# Side-chain requirements for a minibinder against a cyanobacterial STAS-like domain

## The site

The site on this STAS-like domain-containing protein from Cyanophyceae posed a problem of mixed chemistry. Aromatic and aliphatic side chains lay among charged groups and exposed backbone, so a binder had to cover nonpolar surface without stranding polar atoms.

Target sequence: MLYKVYDITGKFATDCDSGQELYDLIYPQLEQGKSVELDFTDVGVFASAFFNYAIGQLLQHKIVVDQLNHLLTFKALSPMGHNVLKRVVDNAKQYYADPQSRQAVDTVLEEYAASL

Starting binder, a 94-residue minibinder: GLTLIEQVKKAESHREAEVVISNFASEKMNEPNGVTESVLKEVEEAIKIALNNFPPEDGKPARFVLTSLYPGKKPLVVDAEALLKILKKVKENQ

A model of the two together, with the target as the first chain:
């Protein structure tokens, strides 16, 4: 399956809702062992929030992680996009390996949000 | 790769500058011991450059999106003052 990411995000792949939309499209395919290609043509700006939701959530699924390099490919992703994606993937791998060791950041964000 | 300051200087809009700063802050916040004094100074300088190049409209302060390491958690939207306060707090707790 080929997905043109621009049709979901436009130029700015920057929010969690568009990230979740892409995740919802690709996860069922990847879970079934189907190949997925993401085409980033004309997508120019990337936020961690987008990739956290779209790709980072895939890493909670052990079976999907083992097959991701074979099933999931990225077309026309800029060097900036590659760097953001790599950081998101590295952090998600660390999080799902030991989520309790990462509570400090979540606590700071939760305390700030509660103080509003 | 480009530094945070170089990326902000290359930004073509206020929205792009905010994204660049937000990405950097979120990445450093989520790295083990990633928020150092040098990182705080770099973020503060980047914000100053962004505001100089793209002054905010009346009543619309700059906004930054912080995401946690937990991929499914809702991101937090903050202004510049809050961004720096949160990064300082993370540094204290890392």
């Amino acid at each position: 399956m080929l997905y043109k990411v621009y049709d979901i995000t436009g130029k700015f792949a920057t929010d969690c809702d568009s990230g979740q939309e892409l995740y919802d499209l690709i996860y069922p395919q990847l879970e079934q062992g189907k190949s997925v290609e993401l085409d980033f043509t004309d997508v120019g700006v990337f936020a961690s929030a987008f990739f956290n939701y779209a790709i980072g959530q895939l890493l909670q699924h052990k079976i999907v992680v083992d097959q991701l390099n074979h099933l999931l490919t990225f077309k026309a992703l800029s060097p900036m996009g590659h760097n953001v994606l790599k950081r998101v993937v590295d952090n998600a791998k660390q999080y799902y390996a030991d989520p309790q060791s990462r509570q400090a950041v979540d606590t700071v964000l939760e305390e700030y949000a509660a103080s509003l | 790769g480009l530094t945070l300051i170089e990326q902000v200087k290359k930004a073509e809009s206020h929205r792009e500058a905010e994204v660049v700063i937000s990405n950097f802050a979120s990445e450093k916040m989520n790295e083990p011991n990633g928020v150092t004094e040098s990182v705080l100074k770099e973020v503060e300088e980047a914000i100053k450059i962004a505001l100089n190049n793209f002054p905010p409209e009346d009543g619309k302060p700059a906004r930054f999106v912080l995401t946690s390491l937990y991929p499914g958690k809702k991101p937090l939207v903050v202004d510049a003052e809050a961004l720096l306060k949160i990064l300082k707090k993370v540094k204290e707790n890392q």

Each mutant was built on, and compared with, the best design up to that point, here called the baseline. All structures and effects came from computation, and none was confirmed by experiment.

## The second helix

The first mutant carried R15K + N30H. Binder Arg15 had rested against target Phe12 and hydrogen-bonded to Thr14, while binder Asn30 only grazed target Asn91, Arg102 and Val105. Predicted binding improved, and the mutant became the baseline. Lys15 kept only the Phe12 contact, whereas His30 lay against Asn91 and hydrogen-bonded to it. The larger polar ring may have bridged a gap, but neither edit was tested alone.

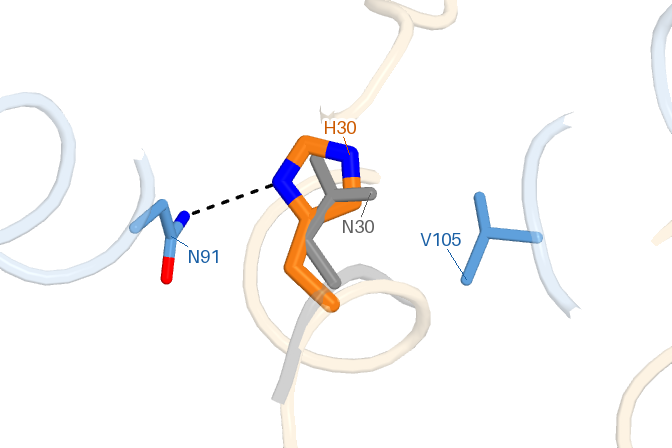
N30H near target Asn91 and Val105, with the old side chain gray, the new one orange and target residues blue. Each close-up shows one of several predicted models, with close polar atoms joined by dashes; some don't hold up in repeat predictions, and the text doesn't count them.

N23W replaced a binder asparagine that hydrogen-bonded to the backbone of target Phe46 and Ser48 and touched Ala47. The computed effect on binding was strongly unfavorable, and the edit was dropped. The mutant could not be placed reliably on the target. An indole probably neither fitted this space nor reproduced the amide's hydrogen bonds.

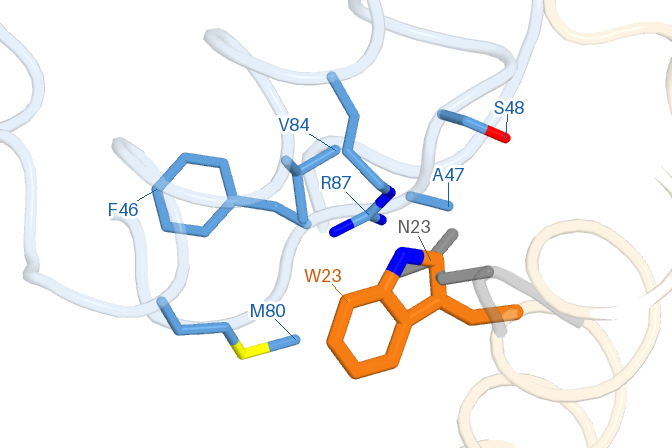
N23W with target Phe46, Ala47, Ser48, Met80, Val84 and Arg87.

V20I enlarged a binder residue that just brushed target Met80. The predicted outcome for engagement was essentially no change, so the baseline stood. Ile20 found no consistent partner, suggesting a position peripheral to the interface.

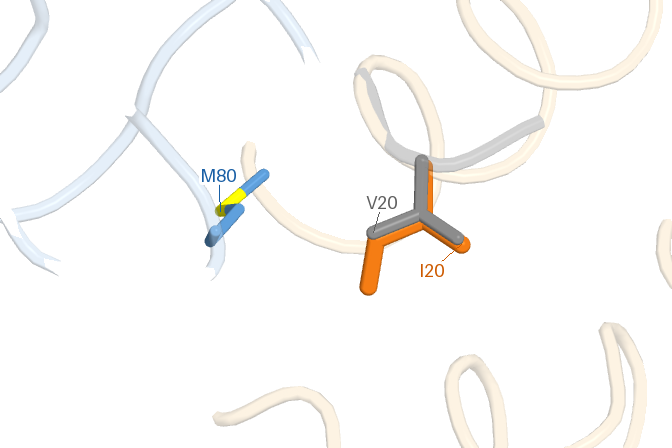
V20I beside target Met80.

## The second strand

The next change was L76F + V78Y. Binder Leu76 had lain against target Leu109, Tyr112 and Ala113, and binder Val78 against Tyr112. The modelled hold on the target was looser, and the pair was discarded. Phe76 kept Leu109 and Ala113 and Tyr78 reached Leu116, but both lost Tyr112, and the salt bridge from binder Lys73 to target Glu110 disappeared. The added bulk may have displaced the strand, though the edits could not be separated.

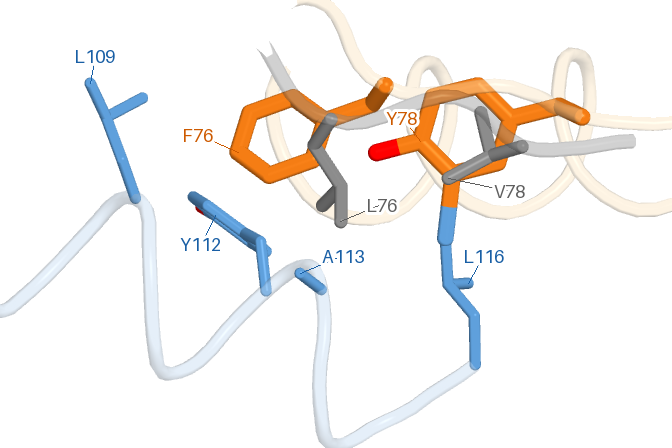
L76F + V78Y with target Leu109, Tyr112, Ala113 and Leu116.

## The loop between the strands

L69R altered a binder leucine that had contacted target Asn91, Tyr95 and Arg102. Predicted binding improved greatly, and the edit was carried forward. Arg69 stayed against Asn91 and added a hydrogen bond to Gln94. A long side chain with a polar tip presumably suited these polar surroundings better than leucine did.

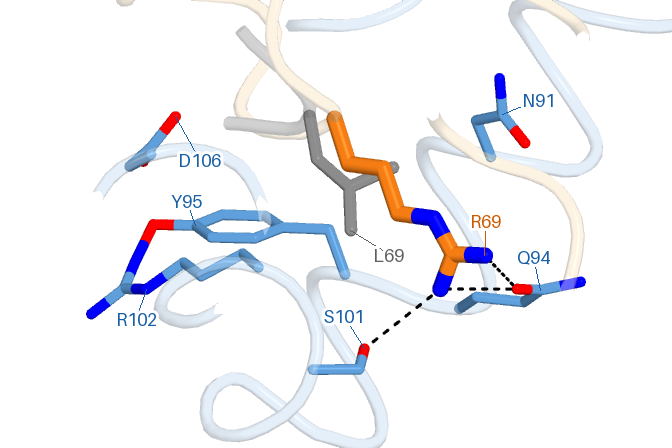
L69R with target Asn91, Gln94, Tyr95, Ser101, Arg102 and Asp106.

Y70E replaced a binder tyrosine that leaned on target Tyr95. Its computed effect was strongly favorable, and this mutant became the baseline. Glu70 preserved the contact and also hydrogen-bonded to Tyr95. Binder Arg69 now touched target Tyr95 and Val105 and made a backbone hydrogen bond to Asn91, while binder His30 lost its own bond to Asn91. The gain probably reflected both a good acceptor for the tyrosine hydroxyl and a reseating of the loop.

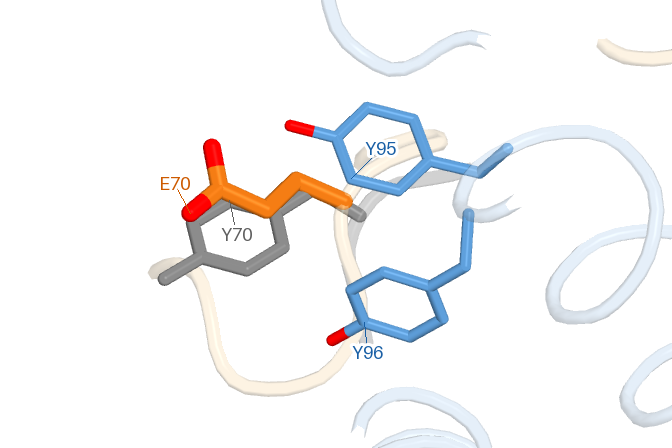
Y70E beside target Tyr95 and Tyr96.

## The helix and loop around target Val45 to Tyr53

E16I made a nonpolar residue of binder Glu16, which had touched target Val45. The predicted outcome for engagement was a loss, and glutamate was retained. Ile16 reached target Phe12 as well as Val45, but binder Arg69 lost its hydrogen bond to Asn91 and its contacts with Gln103 and Val105. The local contacts did not explain the result, and the binder may have shifted as a whole.

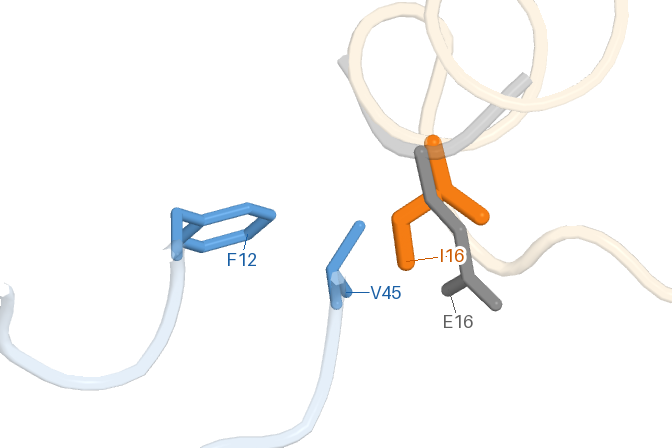
E16I with target Phe12 and Val45.

N23Q + K73P changed two polar anchors. Binder Asn23 had bonded to target Phe46 and Ser48, and binder Lys73 had made a backbone hydrogen bond to target Tyr53 and a salt bridge to Glu110. The modelled hold was far looser, and the baseline was kept. No dependable binding geometry emerged. Glutamine may have carried the amide too far, and proline lacks both a charge and a backbone NH, so either edit could have been responsible.

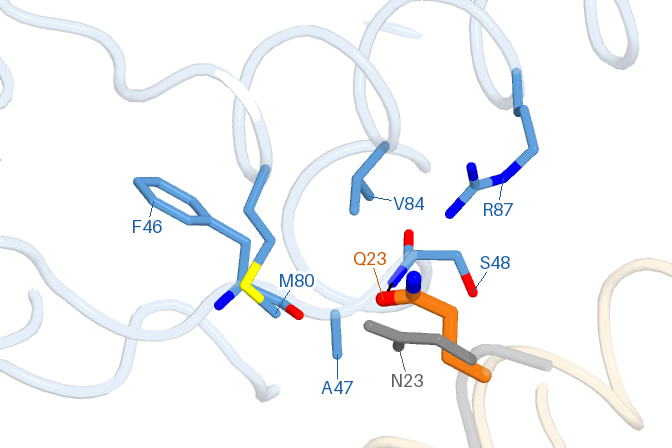
N23Q with target Phe46, Ala47, Ser48, Met80, Val84 and Arg87.

K73F changed only the binder lysine that engaged target Tyr53 and Glu110. Predicted binding worsened, and lysine stayed. Phe73 retained the backbone bond to Tyr53 but could not pair with Glu110, and binder Asn23 lost some of its contact with target Ala47 and Ser48. The missing charge was the likeliest cause.

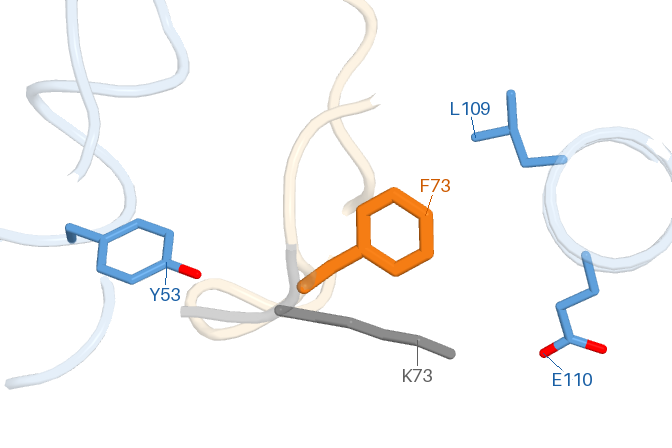
K73F with target Tyr53, Leu109 and Glu110.

V65K lengthened a residue on the binder's first strand that had scarcely reached target Ala49. The computed effect on binding was negligible, and the edit was not adopted. Lys65 hydrogen-bonded to the backbone of target Thr14 and formed a salt bridge with Asp15, while binder Ser68 lost its backbone bond to target Asn52. That loss, or the cost of desolvating the charges, may have offset the new bonds.

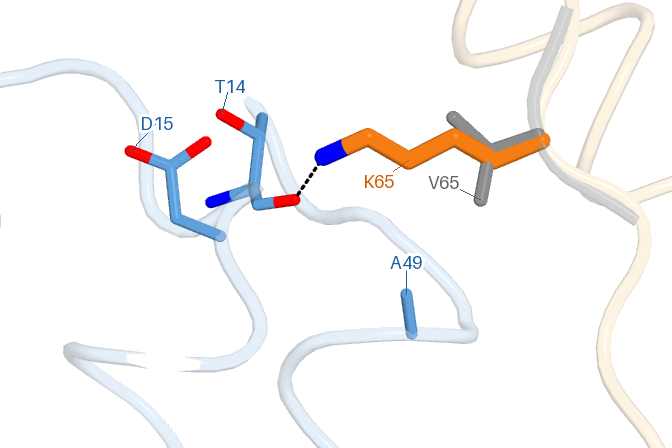
V65K with target Thr14, Asp15 and Ala49.

N23I + N93E replaced the binder amide bonded to target Phe46 and Ser48, along with binder Asn93, which had only skimmed target Ala104 and Val108. The predicted outcome was a large loss of engagement, and both edits were dropped. Ile23 made no hydrogen bonds and only faint contact, while Glu93 remained marginal. Although N23I was not isolated, unsatisfied target backbone seemed the likelier cause, in keeping with the other mutants at position 23.

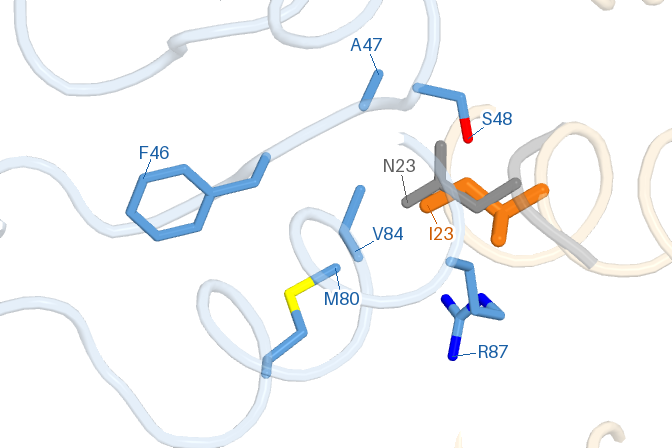
N23I with target Phe46, Ala47, Ser48, Met80, Val84 and Arg87.

P75D introduced a charge where binder Pro75 had sat against target Cys16. The modelled hold was looser, so proline was kept. Asp75 hardly met Cys16, Ala49 or Tyr53, and binder Ser68 and Gly72 lost their backbone bonds to target Asn52. Proline probably supplied both a nonpolar contact and a restraint on the loop.

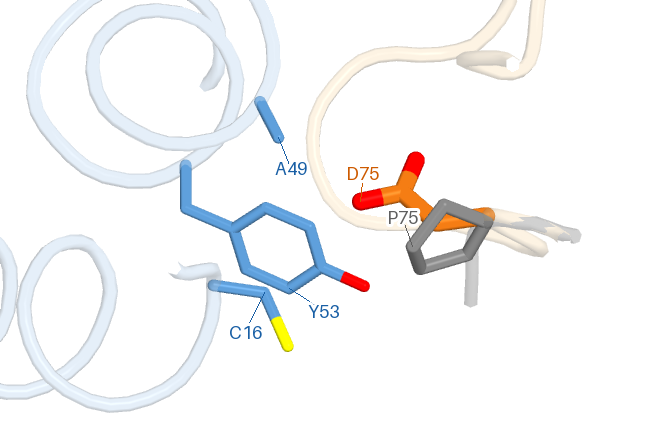
P75D with target Cys16, Ala49 and Tyr53.

## The rim and flanking surfaces

E12D shortened a binder loop residue that had made only glancing contact with target Lys11. Predicted binding held about level, and the baseline was unchanged. Asp12 had no lasting partner, suggesting that this exposed charge pair contributed little.

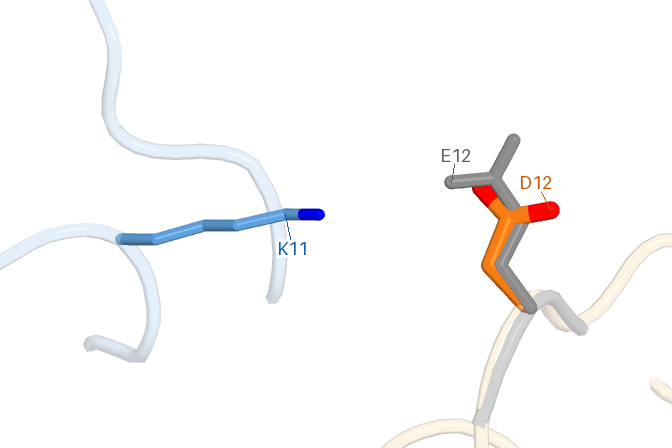
E12D near target Lys11.

L76V trimmed the binder leucine that contacted target Leu109, Tyr112 and Ala113. Its computed effect was essentially null, and leucine remained. Val76 gave up Ala113 but kept Leu109 and Tyr112, which appeared to be the more important partners.

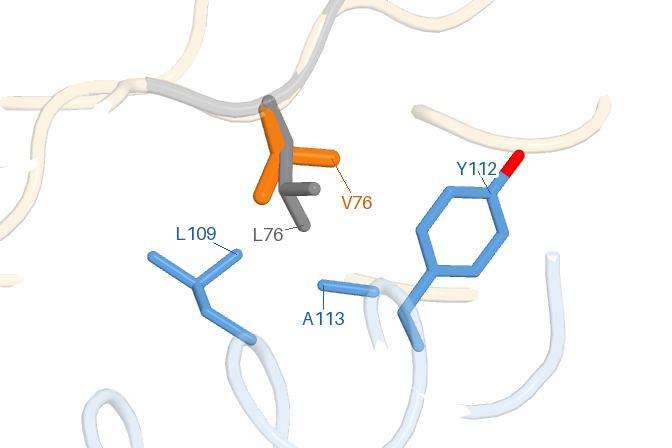
L76V with target Leu109, Tyr112 and Ala113.

T67I replaced a binder threonine that lay against target Ser48 and Ala49. The predicted outcome was no appreciable change in engagement, and the edit was set aside. Ile67 kept those contacts and reached Asn52. Either β-branched side chain seemed to fit, with little need for the hydroxyl.

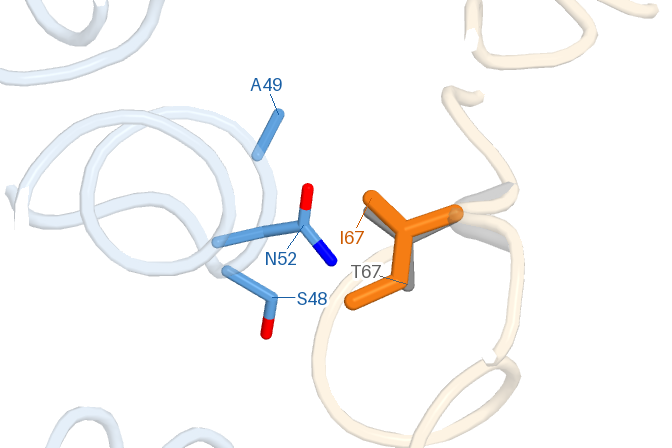
T67I with target Ser48, Ala49 and Asn52.

T67I + K89L combined the same edit, beside target Ser48 and Ala49, with one at binder Lys89, which had touched target Val108. The modelled hold was neither clearly tighter nor looser, so the baseline stood. Ile67 again reached Asn52, and Leu89 still met Val108. Since T67I alone had been neutral, leucine apparently offered little beyond lysine's aliphatic stem.

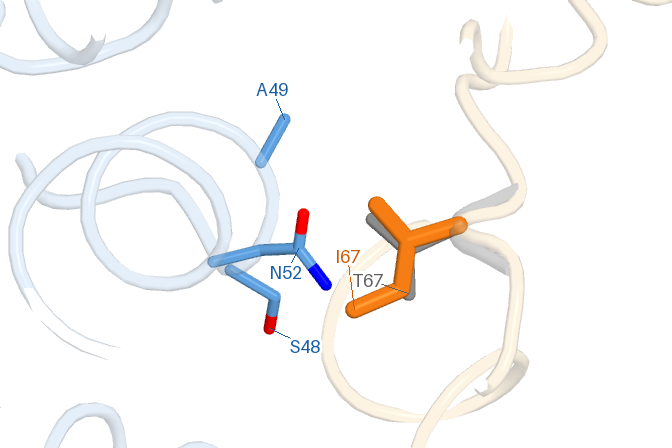
T67I, from the T67I + K89L mutant, with target Ser48, Ala49 and Asn52.

## The complete interface

The best design overall carried R15K + N30H + L69R + Y70E. It was predicted to bind far better than the starting binder, with a confidently modelled interface.

Final sequence: GLTLIEQVKKAESHKEAEVVISNFASEKMHEPNGVTESVLKEVEEAIKIALNNFPPEDGKPARFVLTSREPGKKPLVVDAEALLKILKKVKENQ

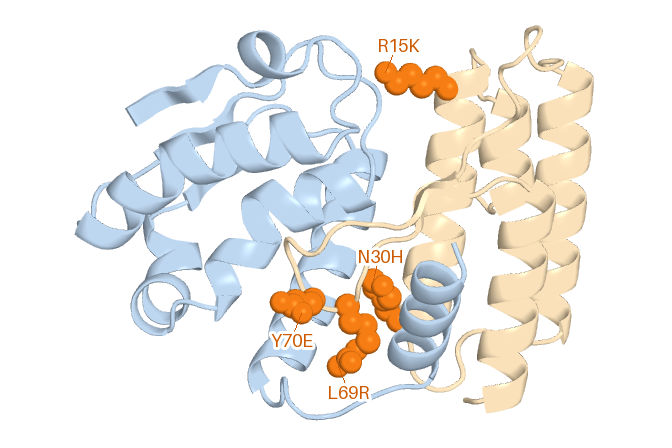
The final complex, with the target pale blue, the binder pale orange and the side chains that differ from the start as orange spheres.

The predictions favored a polar, well-fitted loop between the binder's strands. Position 69 did best with arginine, which in the final model ran past target Asn91, Tyr95 and Val105 to form a salt bridge with Asp106. Position 70 favored glutamate as an acceptor for target Tyr95, position 73 a positive charge for target Glu110, and position 75 proline against target Cys16. On the second helix, every mutant that replaced Asn23 fared much worse, pointing to a need for a short amide facing the backbone of target Phe46 and Ser48. Glutamate was preferred to isoleucine at 16, and Lys15 and His30 were supported only as a pair.

The nonpolar patch around target Leu109 and Tyr112 was best served by modest aliphatic side chains, with leucine or valine at 76 and valine at 78. Binder positions 12, 20, 65, 67 and 89 tolerated the edits tried, without predicted gain. The predictions argued against replacing Asn23, removing the charge at 73, putting aspartate at 75, or crowding 76 and 78 with aromatic rings together.